# Reading a nanobody interface, change by change

The starting design is a nanobody (VHH) modelled against a putative bacterial pre-16S rRNA nuclease.

Target: MKYLGIDWGEKRIGLALADSETKLATPFKTAGSVEEVARIVASERIDLVVLGKPISITNYQLPITNEKYNKFIVDLKSKIKARLEMVDERLSSQAADALVGHKKIKSSRDEIAAMIILQSYLDARNL

Starting design: QVQLVESGGGLVQPGRSLRLSCAASGYNFKRHFYAWYRQAPGKQRELVASIFRGGNANYADSVKGRFTISRDNGKNTVYLQMNSLKPEDTAVYYCNVLASSYWGQGTQVTVSS

Here is the predicted structure of the unmutated complex.
Amino acid sequence: MKYLGIDWGEKRIGLALADSETKLATPFKTAGSVEEVARIVASERIDLVVLGKPISITNYQLPITNEKYNKFIVDLKSKIKARLEMVDERLSSQAADALVGHKKIKSSRDEIAAMIILQSYLDARNL
Amino acid sequence: QVQLVESGGGLVQPGRSLRLSCAASGYNFKRHFYAWYRQAPGKQRELVASIFRGGNANYADSVKGRFTISRDNGKNTVYLQMNSLKPEDTAVYYCNVLASSYWGQGTQVTVSS
């Protein structure tokens, strides 16, 4: 079983990969559009997409982001065959430590956030 | 299966050095980030150093300038070079696949005169 973790942002969408053999999430890449994400779901043969809610990483939510986030969900569902689960995973102390390490590498922050979302999902469910 | 095995701990005098190793197996080592944590008796586990897959490292303030984290993707191994050791560095040191539930068993470091 193959998993894709998503840290959604309007312009930058962080992606992480995992499989059921190791249950270890890894940062993968940053996508710029729902179309690019859909292509990756197909090419990586993803079975389950784990999408973080905007509040889960920043502990922060802007009203306008809800509308754009919901549009992303609808658009993505229309383009993929994989299951999509939305999760509201709170940051652990280890997740906070990963983000601190990211502050020196700006370009990988979105991918690290996606990795954290996916890893938290896998760990919580003993998958 | 994912496995991390630490080694290199021991008893040393203040001012001396130790090098910890963390041998990883059962997954694609080079794609992941790693950390060393430590836990002293009666204290919470704390981050010591972390390293990203590109080699960028981050350090706790208490160890900056004395400790160096490194990785060898060819040997699937993470290292912690610990110089100028102090009694307050006494702890069990744990290797971790960063942000995951995968930990080594720990290796004891004791710094005592």
């Amino acid at each position: 079983m193959k998993y894709l973790g998503i840290d959604w942002g309007e312009k930058r969408i962080g992606l992480a990969l995992a499989d059921s053999e190791t249950k270890l999430a890894t940062p993968f890449k940053t996508a710029g559009s729902v179309e690019e994400v859909a292509r990756i779901v197909a090419s990586e043969r993803i079975d389950l997409v784990v999408l973080g809610k905007p509040i889960s990483i920043t502990n922060y939510q802007l009203p306008i982001t809800n509308e754009k986030y919901n549009k992303f969900i609808v658009d993505l569902k229309s383009k993929i065959k994989a299951r999509l689960e939305m999760v509201d995973e709170r940051l652990s102390s280890q997740a906070a430590d990963a983000l601190v390490g990211h502050k020196k590498i700006k370009s990988s922050r979105d991918e690290i956030a996606a990795m954290i979302i996916l890893q938290s999902y896998l760990d919580a469910r003993n998958l | 299966q994912v496995q991390l095995v630490e080694s290199g701990g021991g008893l040393v005098q203040p001012g001396r050095s130790l090098r910890l190793s963390c041998a990883a197996s059962g997954y694609n080592f080079k794609r992941h980030f790693y950390a060393w944590y430590r836990q002293a008796p009666g204290k919470q586990r704390e981050l010591v150093a972390s390293i990203f897959r590109g080699g960028n490292a981050n350090y706790a303030d208490s160890v900056k300038g004395r400790f160096t984290i490194s990785r060898d993707n060819g040997k699937n191994t993470v290292y912690l070079q610990m110089n100028s050791l102090k009694p307050e560095d006494t702890a069990v040191y744990y290797c971790n696949v960063l942000a995951s539930s995968y930990w080594g068993q720990g290796t004891q470091v004791t710094v005592s005169s």

Numbering is sequential along each chain, not an antibody scheme. The binder's CDR1 lies against target residues L24 to P27, CDR2 covers the G101 to I105 loop, and CDR3 meets the helices bearing Q94 and D123. No experiment stands behind these structures or outcomes; all are predictions. Each design is compared with the template, the best so far, and every change is in the binder.

## R31->L

Problem: Where does R31->L land relative to the template?

Solution: Below it in predicted binding. CDR1's R31 hydrogen-bonds through its backbone to target T26. Leucine retains that backbone, so this contact does not explain why no reliable pose emerges.

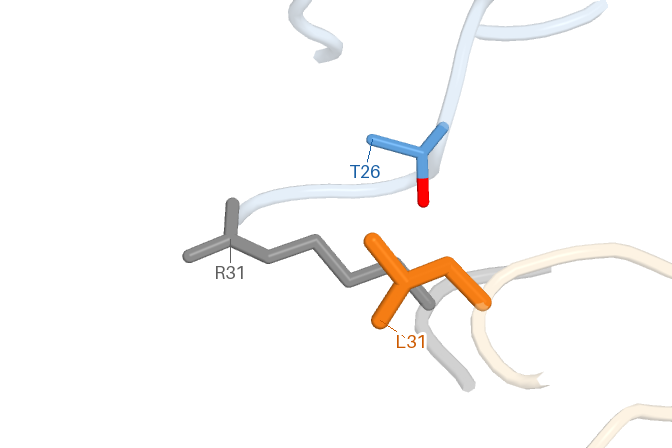
R31->L beside target T26, with the old side chain gray, the new orange and the target blue. The close-ups each come from a single predicted structure, whose polar contacts are dashed; only those that persist from model to model count as bonds in the text.

## G54->D + N56->S

Problem: True or false: G54->D + N56->S weakens binding.

Solution: False, predicted binding strengthens, making this the template. In CDR2, position 54 has no lasting contact either way, while S56 only grazes target H102 and I105, where N56 rested on I105. These contacts leave the gain unexplained.

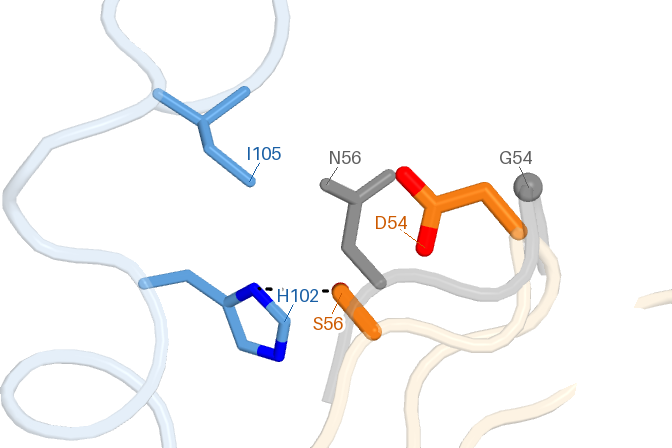
G54->D + N56->S with target H102 and I105.

## A99->F

Problem: Suppose A99->F were present. Would the binder be poorer?

Solution: No, it is predicted to be about as good, and the template stays. CDR3's alanine skims the target, whereas phenylalanine settles against its hydrophobic A95, A98, L99, M115 and I116. Binder Y37 and S100 lose hydrogen bonds to target D97 and Q94 respectively, perhaps offsetting that packing.

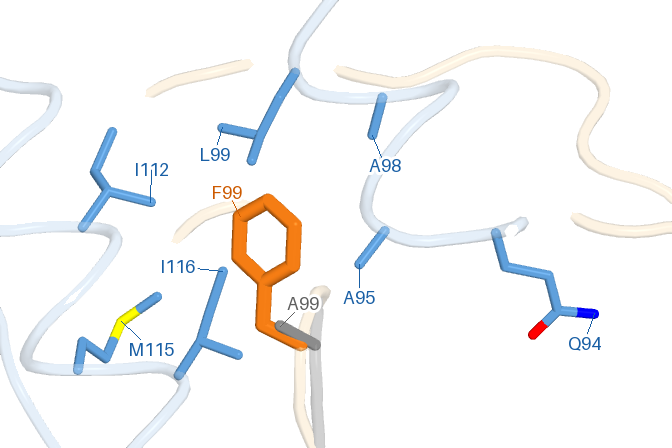
A99->F among target A95, A98, L99, M115 and I116.

## L98->I

Problem: Imagine a design differing only by L98->I. How would its affinity compare?

Solution: Predicted affinity is lower, so the change is dropped. Both CDR3 side chains touch target A98, but binder Y37 trades target D97 for the backbone of Q94. Isoleucine's earlier branching may shift the fit.

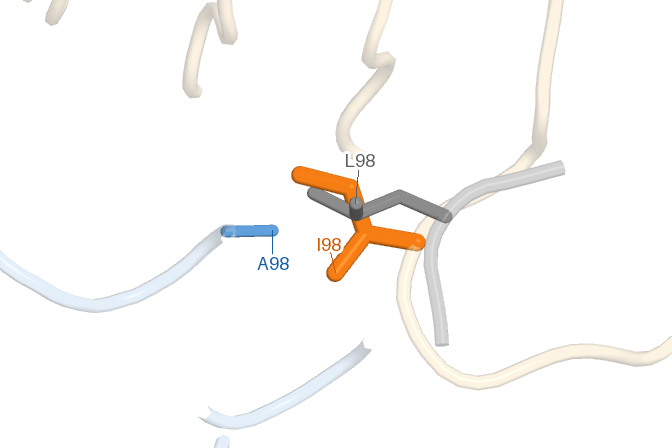
L98->I beside target A98.

## N96->G + S100->I

Problem: Where does N96->G + S100->I land?

Solution: Far below the template in predicted binding, without a dependable pose. In the template's CDR3, N96 brushes target Q94, while S100 bonds to it through the backbone and touches Q119. Glycine could loosen the loop, or isoleucine could crowd it.

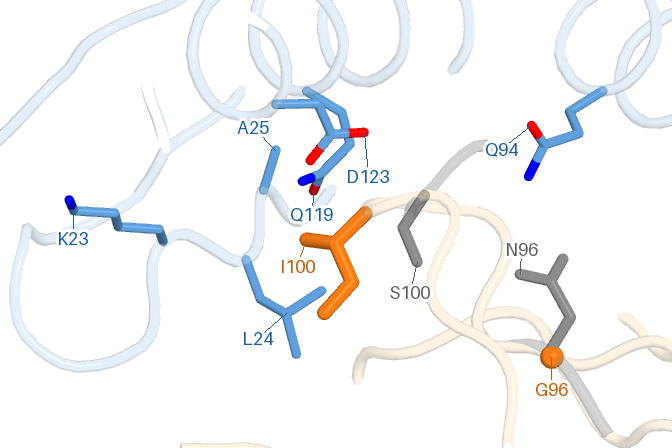
N96->G + S100->I laid onto the template's pose, near target Q94, Q119 and D123.

## Y27->L + S101->G

Problem: True or false: Y27->L + S101->G weakens binding.

Solution: True, predicted binding falls sharply and the pose is uncertain. Binder Y27 rests on target L24, and S101 hydrogen-bonds to target D123 through backbone and side chain. Removing the ring or the hydroxyl could be responsible.

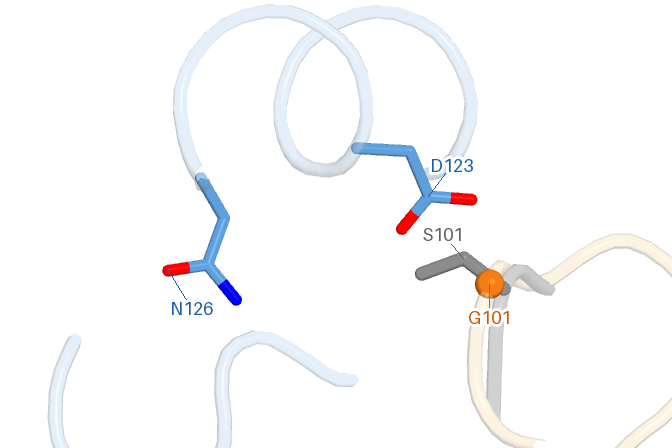
S101->G near target D123 and N126.

## F52->N

Problem: Suppose F52->N were present. Would the binder be poorer?

Solution: Yes, poorer by prediction, so F52 stays. This CDR2 ring lies against target H102 and I112. Asparagine touches H102 and I105 but misses I112, suggesting that a small polar group cannot replace the hydrophobic reach.

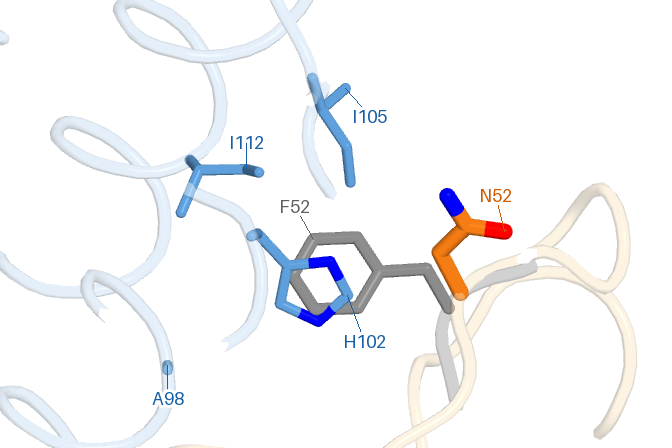
F52->N among target A98, H102, I105 and I112.

## H32->R

Problem: Imagine a design differing only by H32->R. How would its affinity compare?

Solution: Predicted affinity is higher, and this becomes the template. CDR1's histidine touches target L24 and T26. Arginine keeps L24, reaches M115, and hydrogen-bonds to Q119 and the A25 backbone, probably helped by its length and donor-rich tip. Binder R53 also gains a salt bridge to target E111.

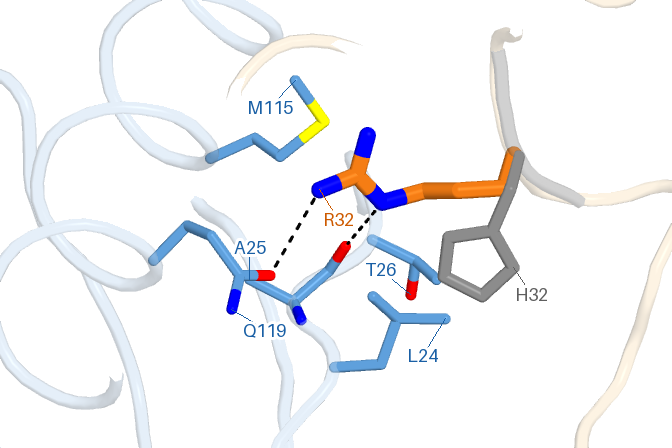
H32->R among target L24, A25, T26, M115 and Q119.

## D54->Y + N58->L

Problem: Where does D54->Y + N58->L land?

Solution: Far below the template in predicted binding, with no trustworthy pose. In CDR2, D54 grazes target I105 and N58 meets target G101. Both replacements are more hydrophobic, but their effects cannot be separated.

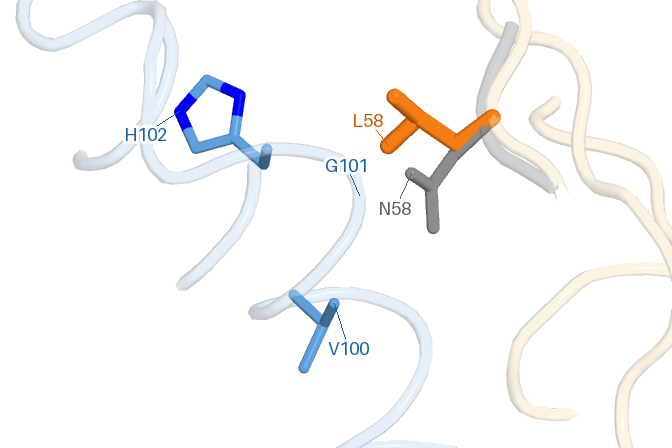
N58->L laid onto the template's pose, near target V100, G101 and H102.

## R32->H + A99->G

Problem: True or false: R32->H + A99->G weakens binding.

Solution: True, predicted binding is much weaker. Histidine bonds to target T26 but forfeits A25, M115 and Q119, consistent with the earlier preference for arginine. Glycine only skims target M115 and Q119 and may add to the loss.

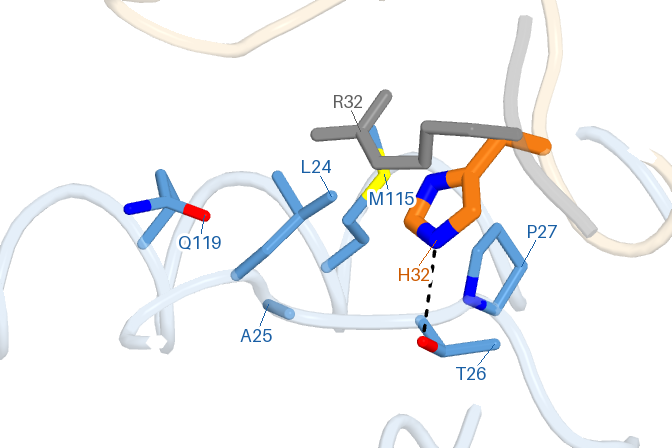
R32->H among target L24, A25, T26, M115 and Q119.

## F33->M

Problem: Suppose F33->M were present. Would the binder be poorer?

Solution: Yes, far poorer by prediction, with no settled pose. CDR1's F33 sits against target P27, I112 and M115. Methionine is also hydrophobic, so the ring's rigid, flat shape probably matters.

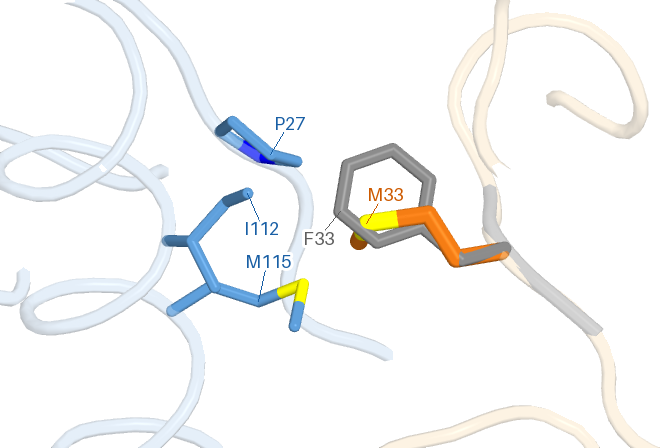
F33->M laid onto the template's pose, near target P27, I112 and M115.

## R31->L + R53->S + S56->Y + A99->F

Problem: Imagine a design with R31->L + R53->S + S56->Y + A99->F. How would its affinity compare?

Solution: Predicted affinity is higher, and all four enter the template. L31 keeps contact with target T26, while S53 gives up target P27 and the E111 salt bridge. Y56, where serine grazed target I105, lies against G101 and H102 and bonds to the G101 backbone. F99 covers target A95, A98, M115 and I116.

The added aromatic packing may outweigh the losses, but no single change earns the credit. Alone on earlier templates, R31->L fared worse and A99->F was neutral, so context appears to matter.

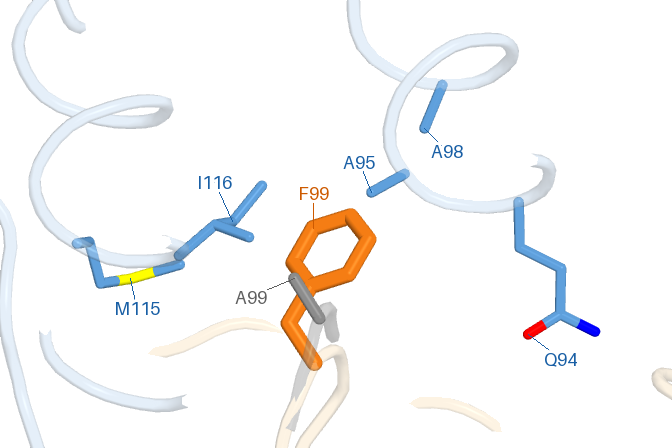
A99->F among target Q94, A95, A98, M115 and I116.

## Y27->W + Y56->L + S100->T + Y102->D

Problem: Where does Y27->W + Y56->L + S100->T + Y102->D land?

Solution: Far below the template in predicted binding, with an unresolved pose. Binder Y27 and Y102 touch target L24, Y102 and Y56 bond to the target backbone at T22 and G101 respectively, and S100 meets target Q119. With so much disturbed, no single cause stands out.

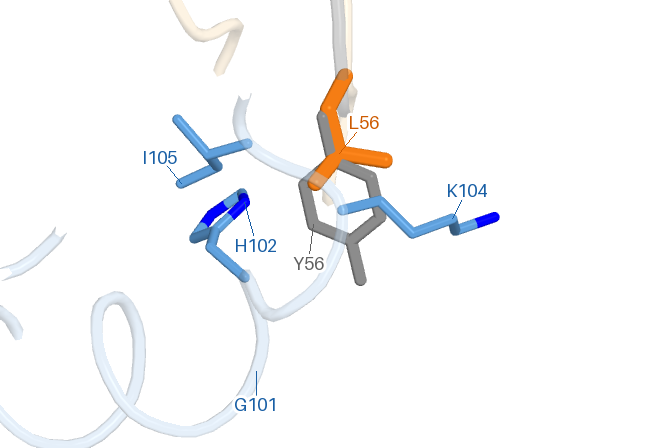
Y56->L laid onto the template's pose, near target G101, H102, K104 and I105.

## S101->F

Problem: True or false: S101->F weakens binding.

Solution: True, predicted binding drops steeply, leaving no convincing pose. Phenylalanine removes the hydroxyl that bonds to target D123 and brings a bulky nonpolar ring toward that carboxylate, probably a poor match.

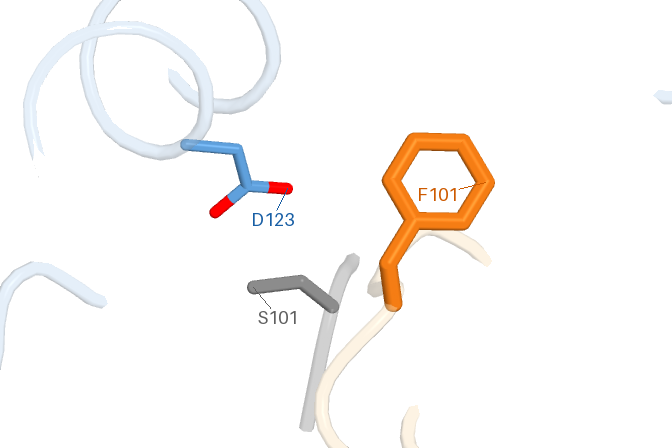
S101->F laid onto the template's pose, beside target D123.

## S101->T + Y102->D

Problem: Suppose S101->T + Y102->D were present. Would the binder be poorer?

Solution: Yes, much poorer by prediction, and its placement is uncertain. Threonine retains a hydroxyl for target D123 but adds a branch. Aspartate replaces the ring against target L24 with a charge. Either could hurt.

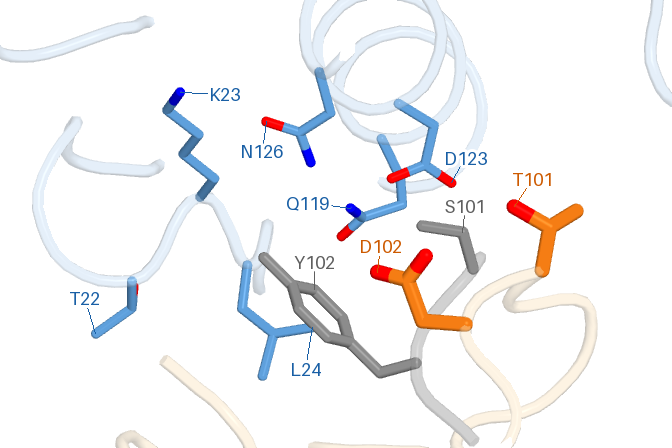
S101->T + Y102->D laid onto the template's pose, near target T22, L24 and D123.

## F52->L + F99->Y

Problem: Imagine a design with F52->L + F99->Y. How would its affinity compare?

Solution: Predicted affinity is far lower, with no credible pose. Binder F52 touches target A98, H102 and I112, while F99 covers the hydrophobic helix surface. Leucine may underfill the first site, or tyrosine's hydroxyl may suit the second poorly.

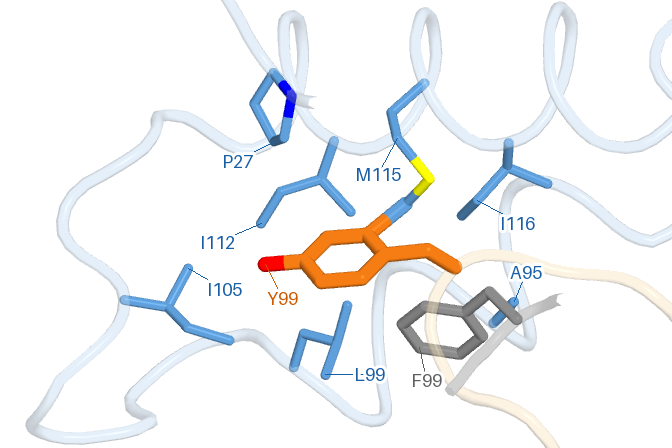
F99->Y among target A95, L99, I112, M115 and I116.

## S100->G

Problem: Where does S100->G land?

Solution: Far below the template in predicted binding, again without a firm pose. Glycine removes the side chain resting on target Q119, and its flexibility may unsettle CDR3 between binder F99 and S101.

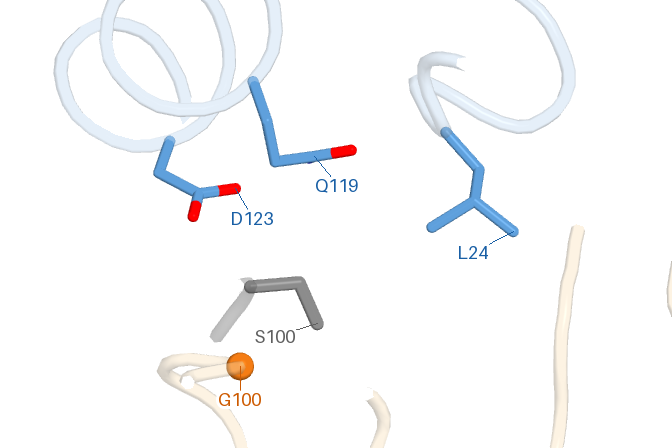
S100->G laid onto the template's pose, near target L24, Q119 and D123.

## What the target wants

The best design carries R31->L + H32->R + R53->S + G54->D + N56->Y + A99->F. Its predicted binding is far better than the start's, though its modelled interface is only moderately certain.

Final design: QVQLVESGGGLVQPGRSLRLSCAASGYNFKLRFYAWYRQAPGKQRELVASIFSDGYANYADSVKGRFTISRDNGKNTVYLQMNSLKPEDTAVYYCNVLFSSYWGQGTQVTVSS

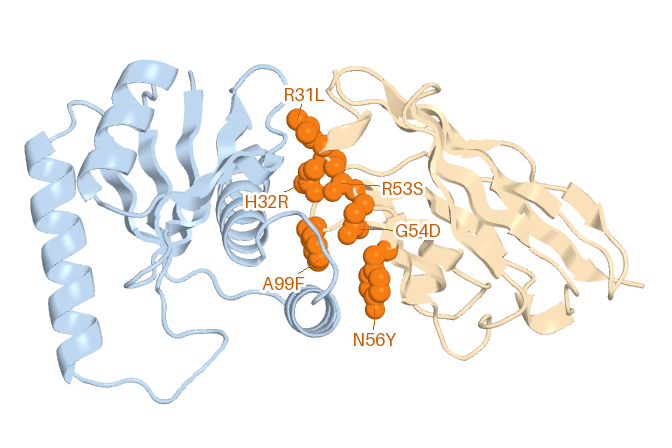
The final complex, target pale blue and binder pale orange, with side chains that differ from the start as orange spheres.

The predictions favor aromatic rings at binder F33 and F52, beside target I112. They favor a long hydrogen-bond donor, R32, reaching target A25 and Q119, and small polar serines at 100 and 101, facing target Q119 and D123.

Binder F99 on the hydrophobic helix surface and Y56 against target G101 and H102 are favored only as part of a combination. Binder Y27 and Y102 cover target L24, though neither is tested alone.

The predictions argue against losing the ring at binder 33 or 52, isoleucine at 98, glycine at 100 and a bulky nonpolar group at 101.